Interviewer: What is the target?

Designer: A toxin from Gammaproteobacteria. The site spans a loop, a neighboring sheet and a short helix near the end of the chain. Every structure and outcome here is computed, and nothing is measured.

Interviewer: The target sequence is MSSFGLTRAARADLKSIARLTEARWGVRQRNAYLKEVDRIFHALARNPAMGRACDDILQGYRRLPHGAHVIYYRQIAGQEVMIVRILHGAMDAEAYLDT

The starting minibinder is DEEDEDEKDMREVILLILVVLLQLAYQLLNGEIDEEEYKEEMREIIEFMTPKAIKKAKKILKKKIKKSKGNKKKNKALKKMMKTFEEIVKELSQ

How do they meet?

Designer: The binder's first helix lies against target loop residues I57 and L58 and target helix residues A93, Y96 and L97. Binder F48 and T50 hydrogen-bond to the loop's backbone, while binder R11, K64 and K67 pair with acidic groups on the target helix. Each mutant is made from, and compared with, the best design so far: the incumbent.

Interviewer: What does E41->Q/M49->V do?

Designer: Predicted binding is about the same, so the start remains the incumbent. Position 41, in the second helix, loses an apparently dispensable salt bridge to target R8. At loop position 49, valine only grazes target I57 and L58, as methionine does.

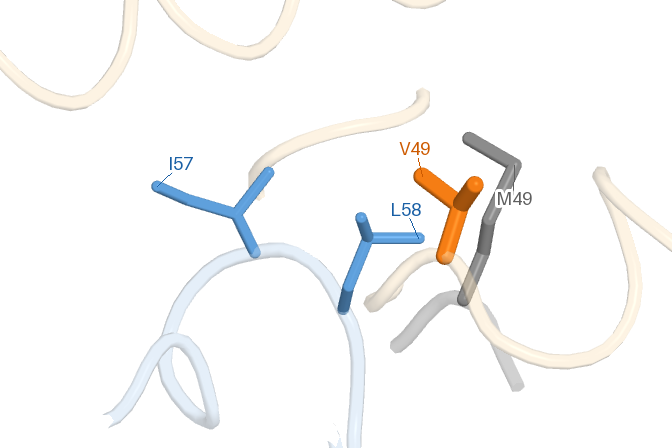
M49->V beside target I57 and L58, with the old side chain gray, the new one orange and target residues blue. The close-ups each come from a single predicted structure, whose polar contacts are dashed; the text follows the consensus of the predictions, so the two can differ.

Interviewer: And L15->Q/E37->L?

Designer: That is a poorer predicted binder. Glutamine in the first helix still meets target E94 and L97, but its polar amide may suit L97 less. Position 37 loses a faint contact with target R8, and binder K64 and K67 lose salt bridges.

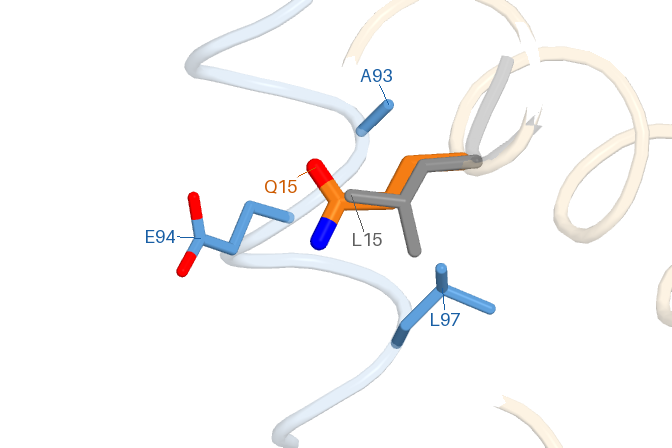
L15->Q with target A93, E94 and L97.

Interviewer: How about V20->F/F48->A?

Designer: The prediction hardly moves. Position 20 lets go of target R85, and alanine gives up the ring's contacts with target Y61 and R74 while keeping the backbone bond to Q59. Binder L16 picks up target Y72 and L87, which may compensate.

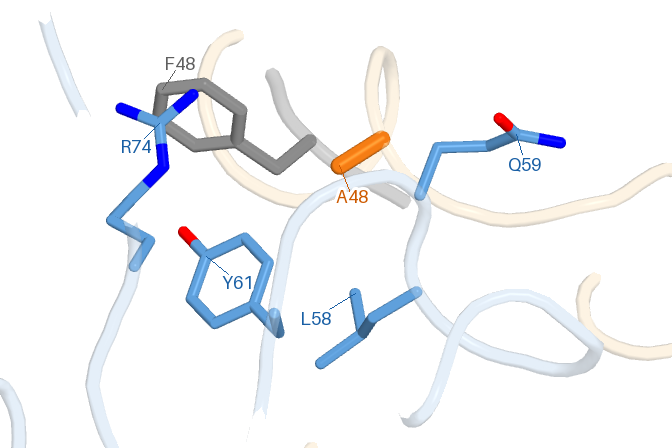
F48->A with target Q59, Y61 and R74.

Interviewer: What happens with L18->V/E41->P?

Designer: Predicted binding is essentially unchanged. The shorter valine still reaches target L97. Proline removes the bridge to target R8 and usually strains a helix, yet no net cost shows.

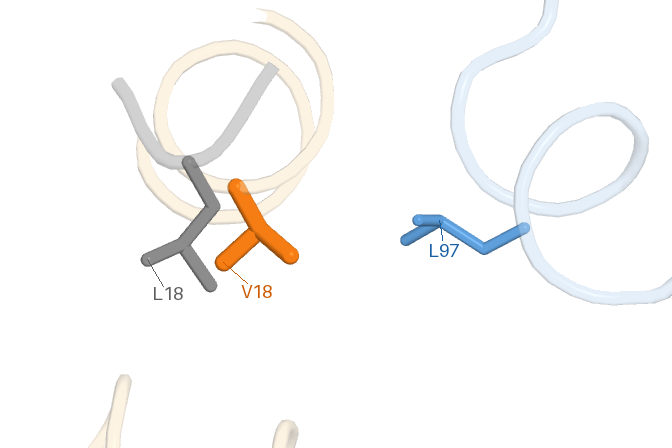
L18->V beside target L97.

Interviewer: And L15->A/K74->I?

Designer: This mutant is predicted to bind more weakly. Alanine only brushes target E94 and L97, where leucine rests against them. In the fourth helix, isoleucine cannot replace lysine's hydrogen bonds to the backbone of target Y96 and T99. Either loss could matter.

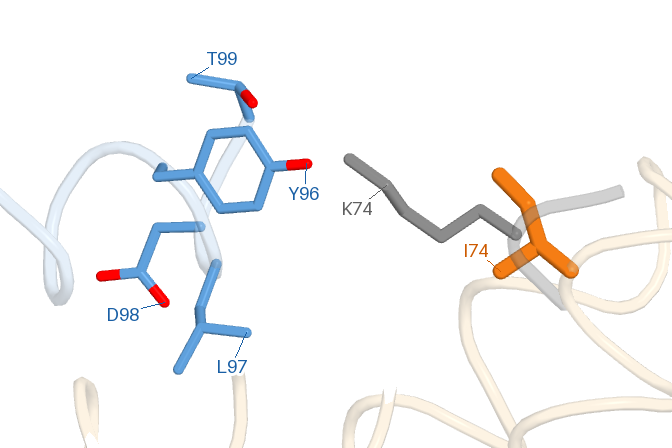
K74->I with target Y96, L97, D98 and T99.

Interviewer: What about L16->I/I17->A?

Designer: It is a comparable predicted binder. Along the first helix, position 16 trades target A93 for Y72, and position 17 loses target L58. The hydrophobic gains and losses may balance.

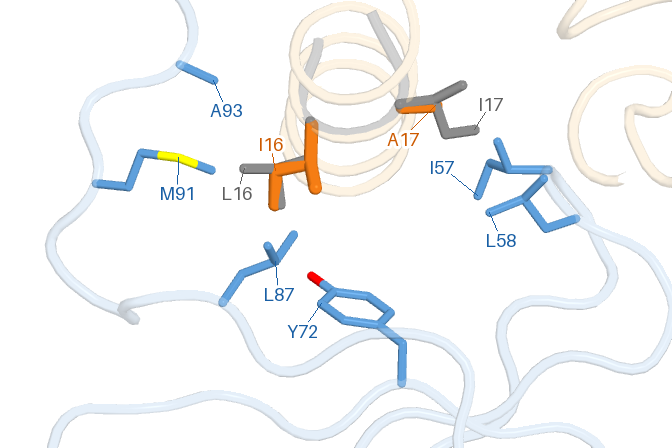
L16->I/I17->A with target L58, Y72 and A93.

Interviewer: How does D9->Q/M49->W fare?

Designer: It is predicted to impair binding severely, and no reliable bound arrangement emerges. Glutamine removes the charge that pairs with target R52 and R63, while tryptophan may crowd the target loop. With no dependable new contacts, both explanations are guesses.

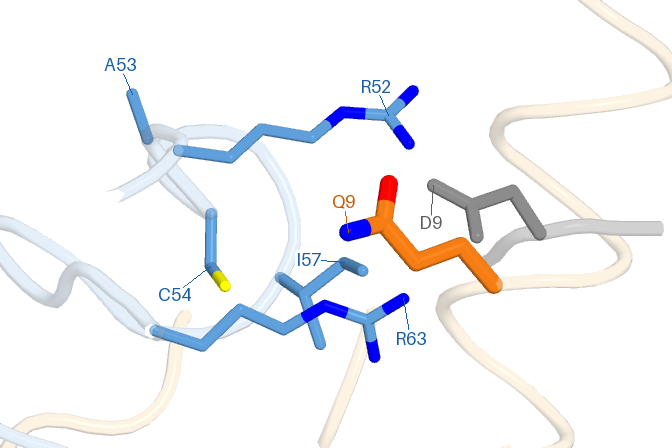
D9->Q with target R52 and R63.

Interviewer: And V19->W/L22->W?

Designer: The result is a poorer predicted binder. V19 nestles among target M91, A93, Y96 and L97, whereas tryptophan keeps only A93 and Y96. Binder W22 gains target L97, but binder L15 and L18 lose it, suggesting that the large rings disturb the first helix's fit.

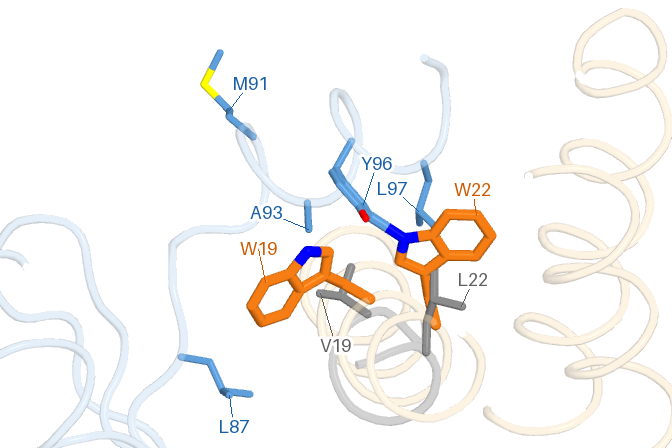
V19->W/L22->W with target M91, A93, Y96 and L97.

Interviewer: What comes of E37->A/M49->Y?

Designer: It is predicted to bind far more weakly, and its placement becomes uncertain. The original residues only skim the target, E37 at target R8 and M49 at target I57 and L58, so contacts don't explain the drop. Position 49 may lack room for a ring.

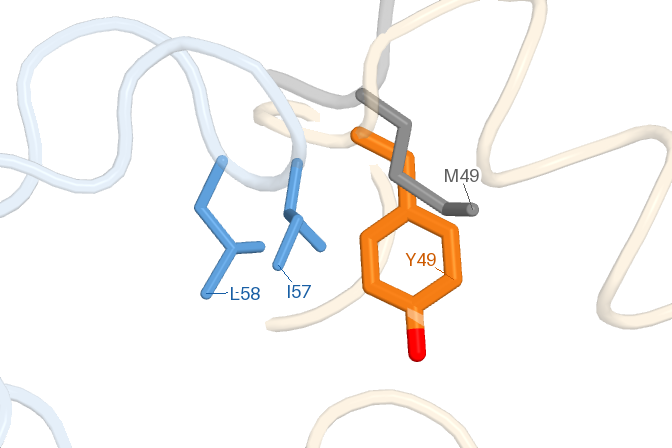
M49->Y beside target I57 and L58.

Interviewer: And L22->I/F48->L?

Designer: These edits are predicted to impair binding. Isoleucine retains target Y96, and leucine retains target Q59 and Y61 but loses R74. Since the mutant with alanine at 48 holds level, that loss is a doubtful explanation. Binder L15 also slips off target L97, which may contribute.

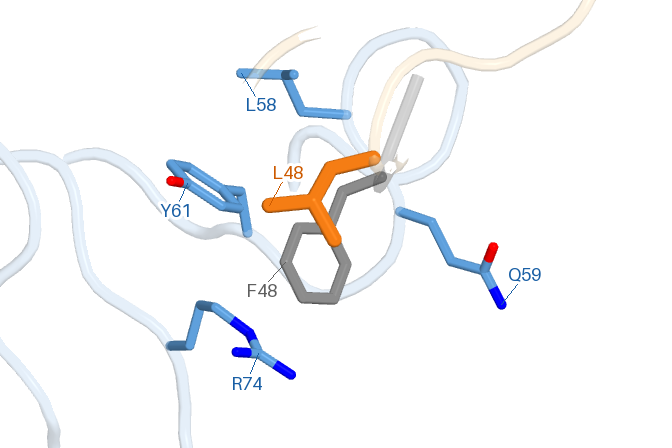
F48->L with target Q59, Y61 and R74.

Interviewer: What does T50->Y/K64->N do?

Designer: It makes a much poorer predicted binder, with no trustworthy docking. T50, in a binder loop, hydrogen-bonds to the backbone of target D56 and I57, a close fit that tyrosine may spoil. In the third helix, asparagine lacks lysine's reach and charge for target E94 and D98.

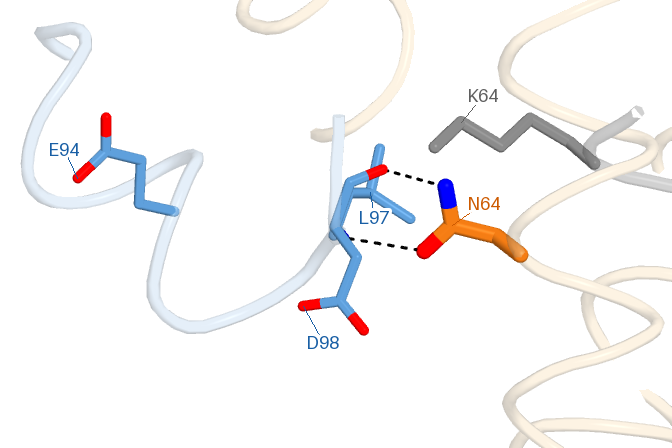
K64->N with target E94, L97 and D98.

Interviewer: How about R11->I/F48->W?

Designer: Weaker binding is predicted. Isoleucine loses the first helix's salt bridge to target E94. Tryptophan keeps phenylalanine's contacts and also leans on target Q59, so I suspect the missing charge, although the edits aren't separated.

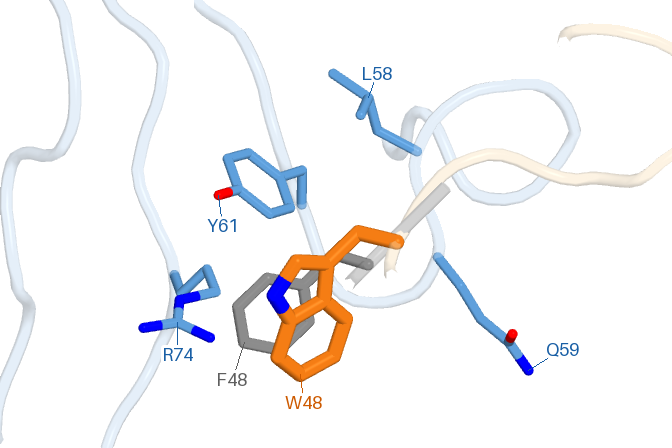
F48->W with target Q59, Y61 and R74.

Interviewer: And I17->Q/M49->D?

Designer: This pair is predicted to impair binding greatly, leaving the bound geometry unresolved. Both edits put polar groups where hydrophobic ones face the target's I57 and L58 patch. Burying them is probably costly, especially the charged aspartate.

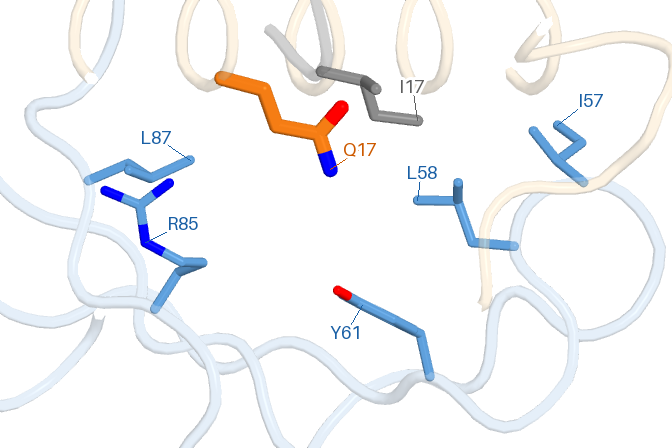
I17->Q with target I57, L58 and Y61.

Interviewer: What about L15->F/L22->E?

Designer: That is a far poorer predicted binder, and it cannot be placed reliably. The original leucines cover target E94, Y96 and L97. A ring at 15 may not fit, and glutamate may be unwelcome beside an already acidic target helix.

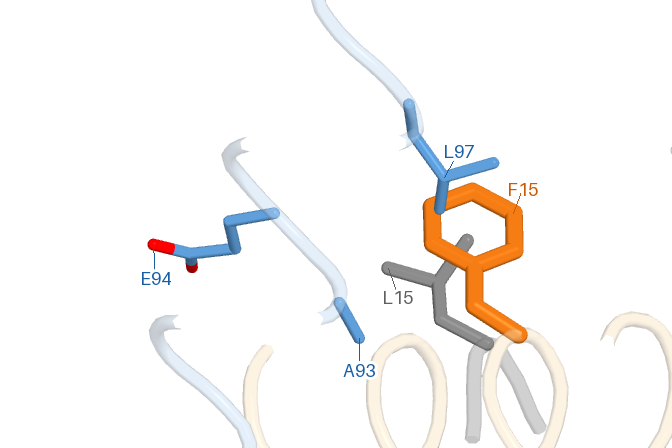
L15->F with target A93, E94 and L97.

Interviewer: And V13->I/F48->V?

Designer: Predicted binding stays about level, and the start is still the incumbent. In the first helix, isoleucine keeps target I57 and extends to R63. Valine at 48 loses target R74 but preserves the Y61 contact and the Q59 backbone bond.

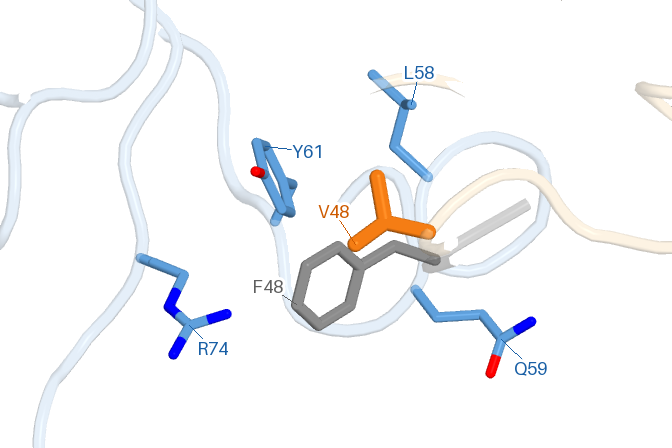
F48->V with target Q59, Y61 and R74.

Interviewer: How does D9->R/V13->I fare?

Designer: It is a better predicted binder and becomes the incumbent, carrying both edits forward. Arginine abandons aspartate's bridges to target R52 and R63 and sits near their like charges. In return, it rests against target R52, pairs with D56 and hydrogen-bonds to the A53 backbone. Binder I13 again reaches target R63. The new contacts seem to outweigh the repulsion, though neither edit appears alone.

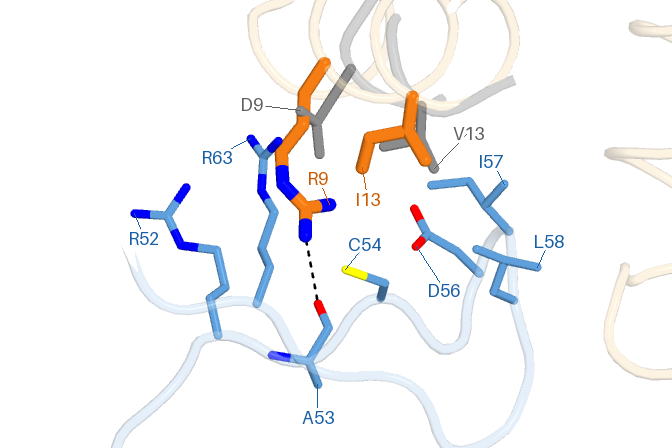
D9->R/V13->I with target R52, A53, D56, I57 and R63.

Interviewer: What about L16->Q/Q27->K?

Designer: It is predicted to bind more tightly than the new incumbent and replaces it. Leucine's contact with target A93 gives way to glutamine's hydrogen bonds with target R63, Y72 and the H88 backbone. An amide can both donate and accept, which suits this polar patch of sheet. Binder I13 also gains target Y72. Position 27 has no lasting target contact before or after, so glutamine is the likelier cause, but that is an inference.

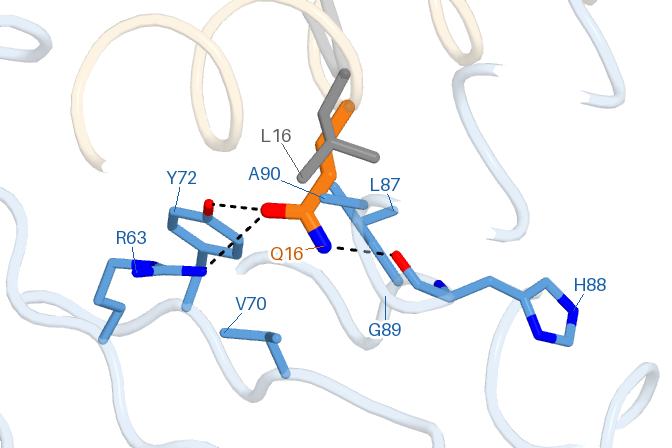
L16->Q with target R63, Y72 and H88.

Interviewer: Which design is best overall?

Designer: The one carrying D9->R/V13->I/L16->Q/Q27->K, a far better predicted binder than the start, with a confidently modelled interface. Its sequence is DEEDEDEKRMREIILQILVVLLQLAYKLLNGEIDEEEYKEEMREIIEFMTPKAIKKAKKILKKKIKKSKGNKKKNKALKKMMKTFEEIVKELSQ

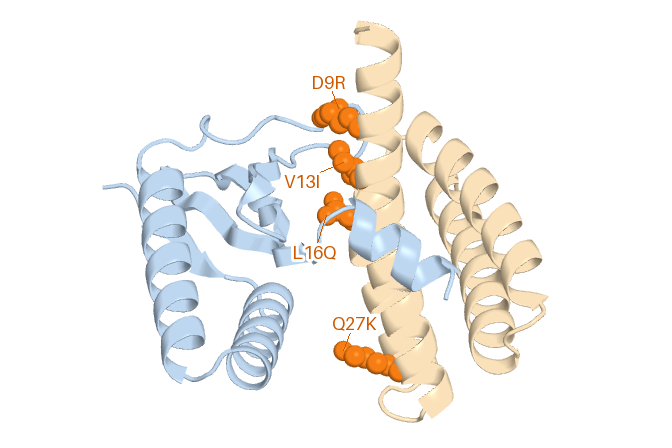
The final complex, with the target pale blue, the binder pale orange and side chains that differ from the start as orange spheres.

Interviewer: So what does this target want from a binder?

Designer: The predictions favor a largely hydrophobic first helix, with polar groups where they find partners. That means moderate-sized aliphatic side chains at binder 15, 18, 19 and 22 against target A93, Y96 and L97. It also means arginine at binder 9 reaching target D56, isoleucine at 13 against target I57, and glutamine at 16 bonding to the sheet.

Around that core, they favor keeping binder R11, K64, K67 and K74 along the target's acidic end, and the backbone bonds from binder 48 and T50 to the target loop. The side chain at 48 can vary, and binder E41 seems expendable. Binder 49 accepts methionine or valine, while every mutant with a ring or an acid there loses heavily in predicted binding.

Since all edits come in pairs, blame is tentative, but the predictions also disfavor bulky rings at binder 19, 22 and 50, replacing L15, and removing the positive charges facing target E94 and D98.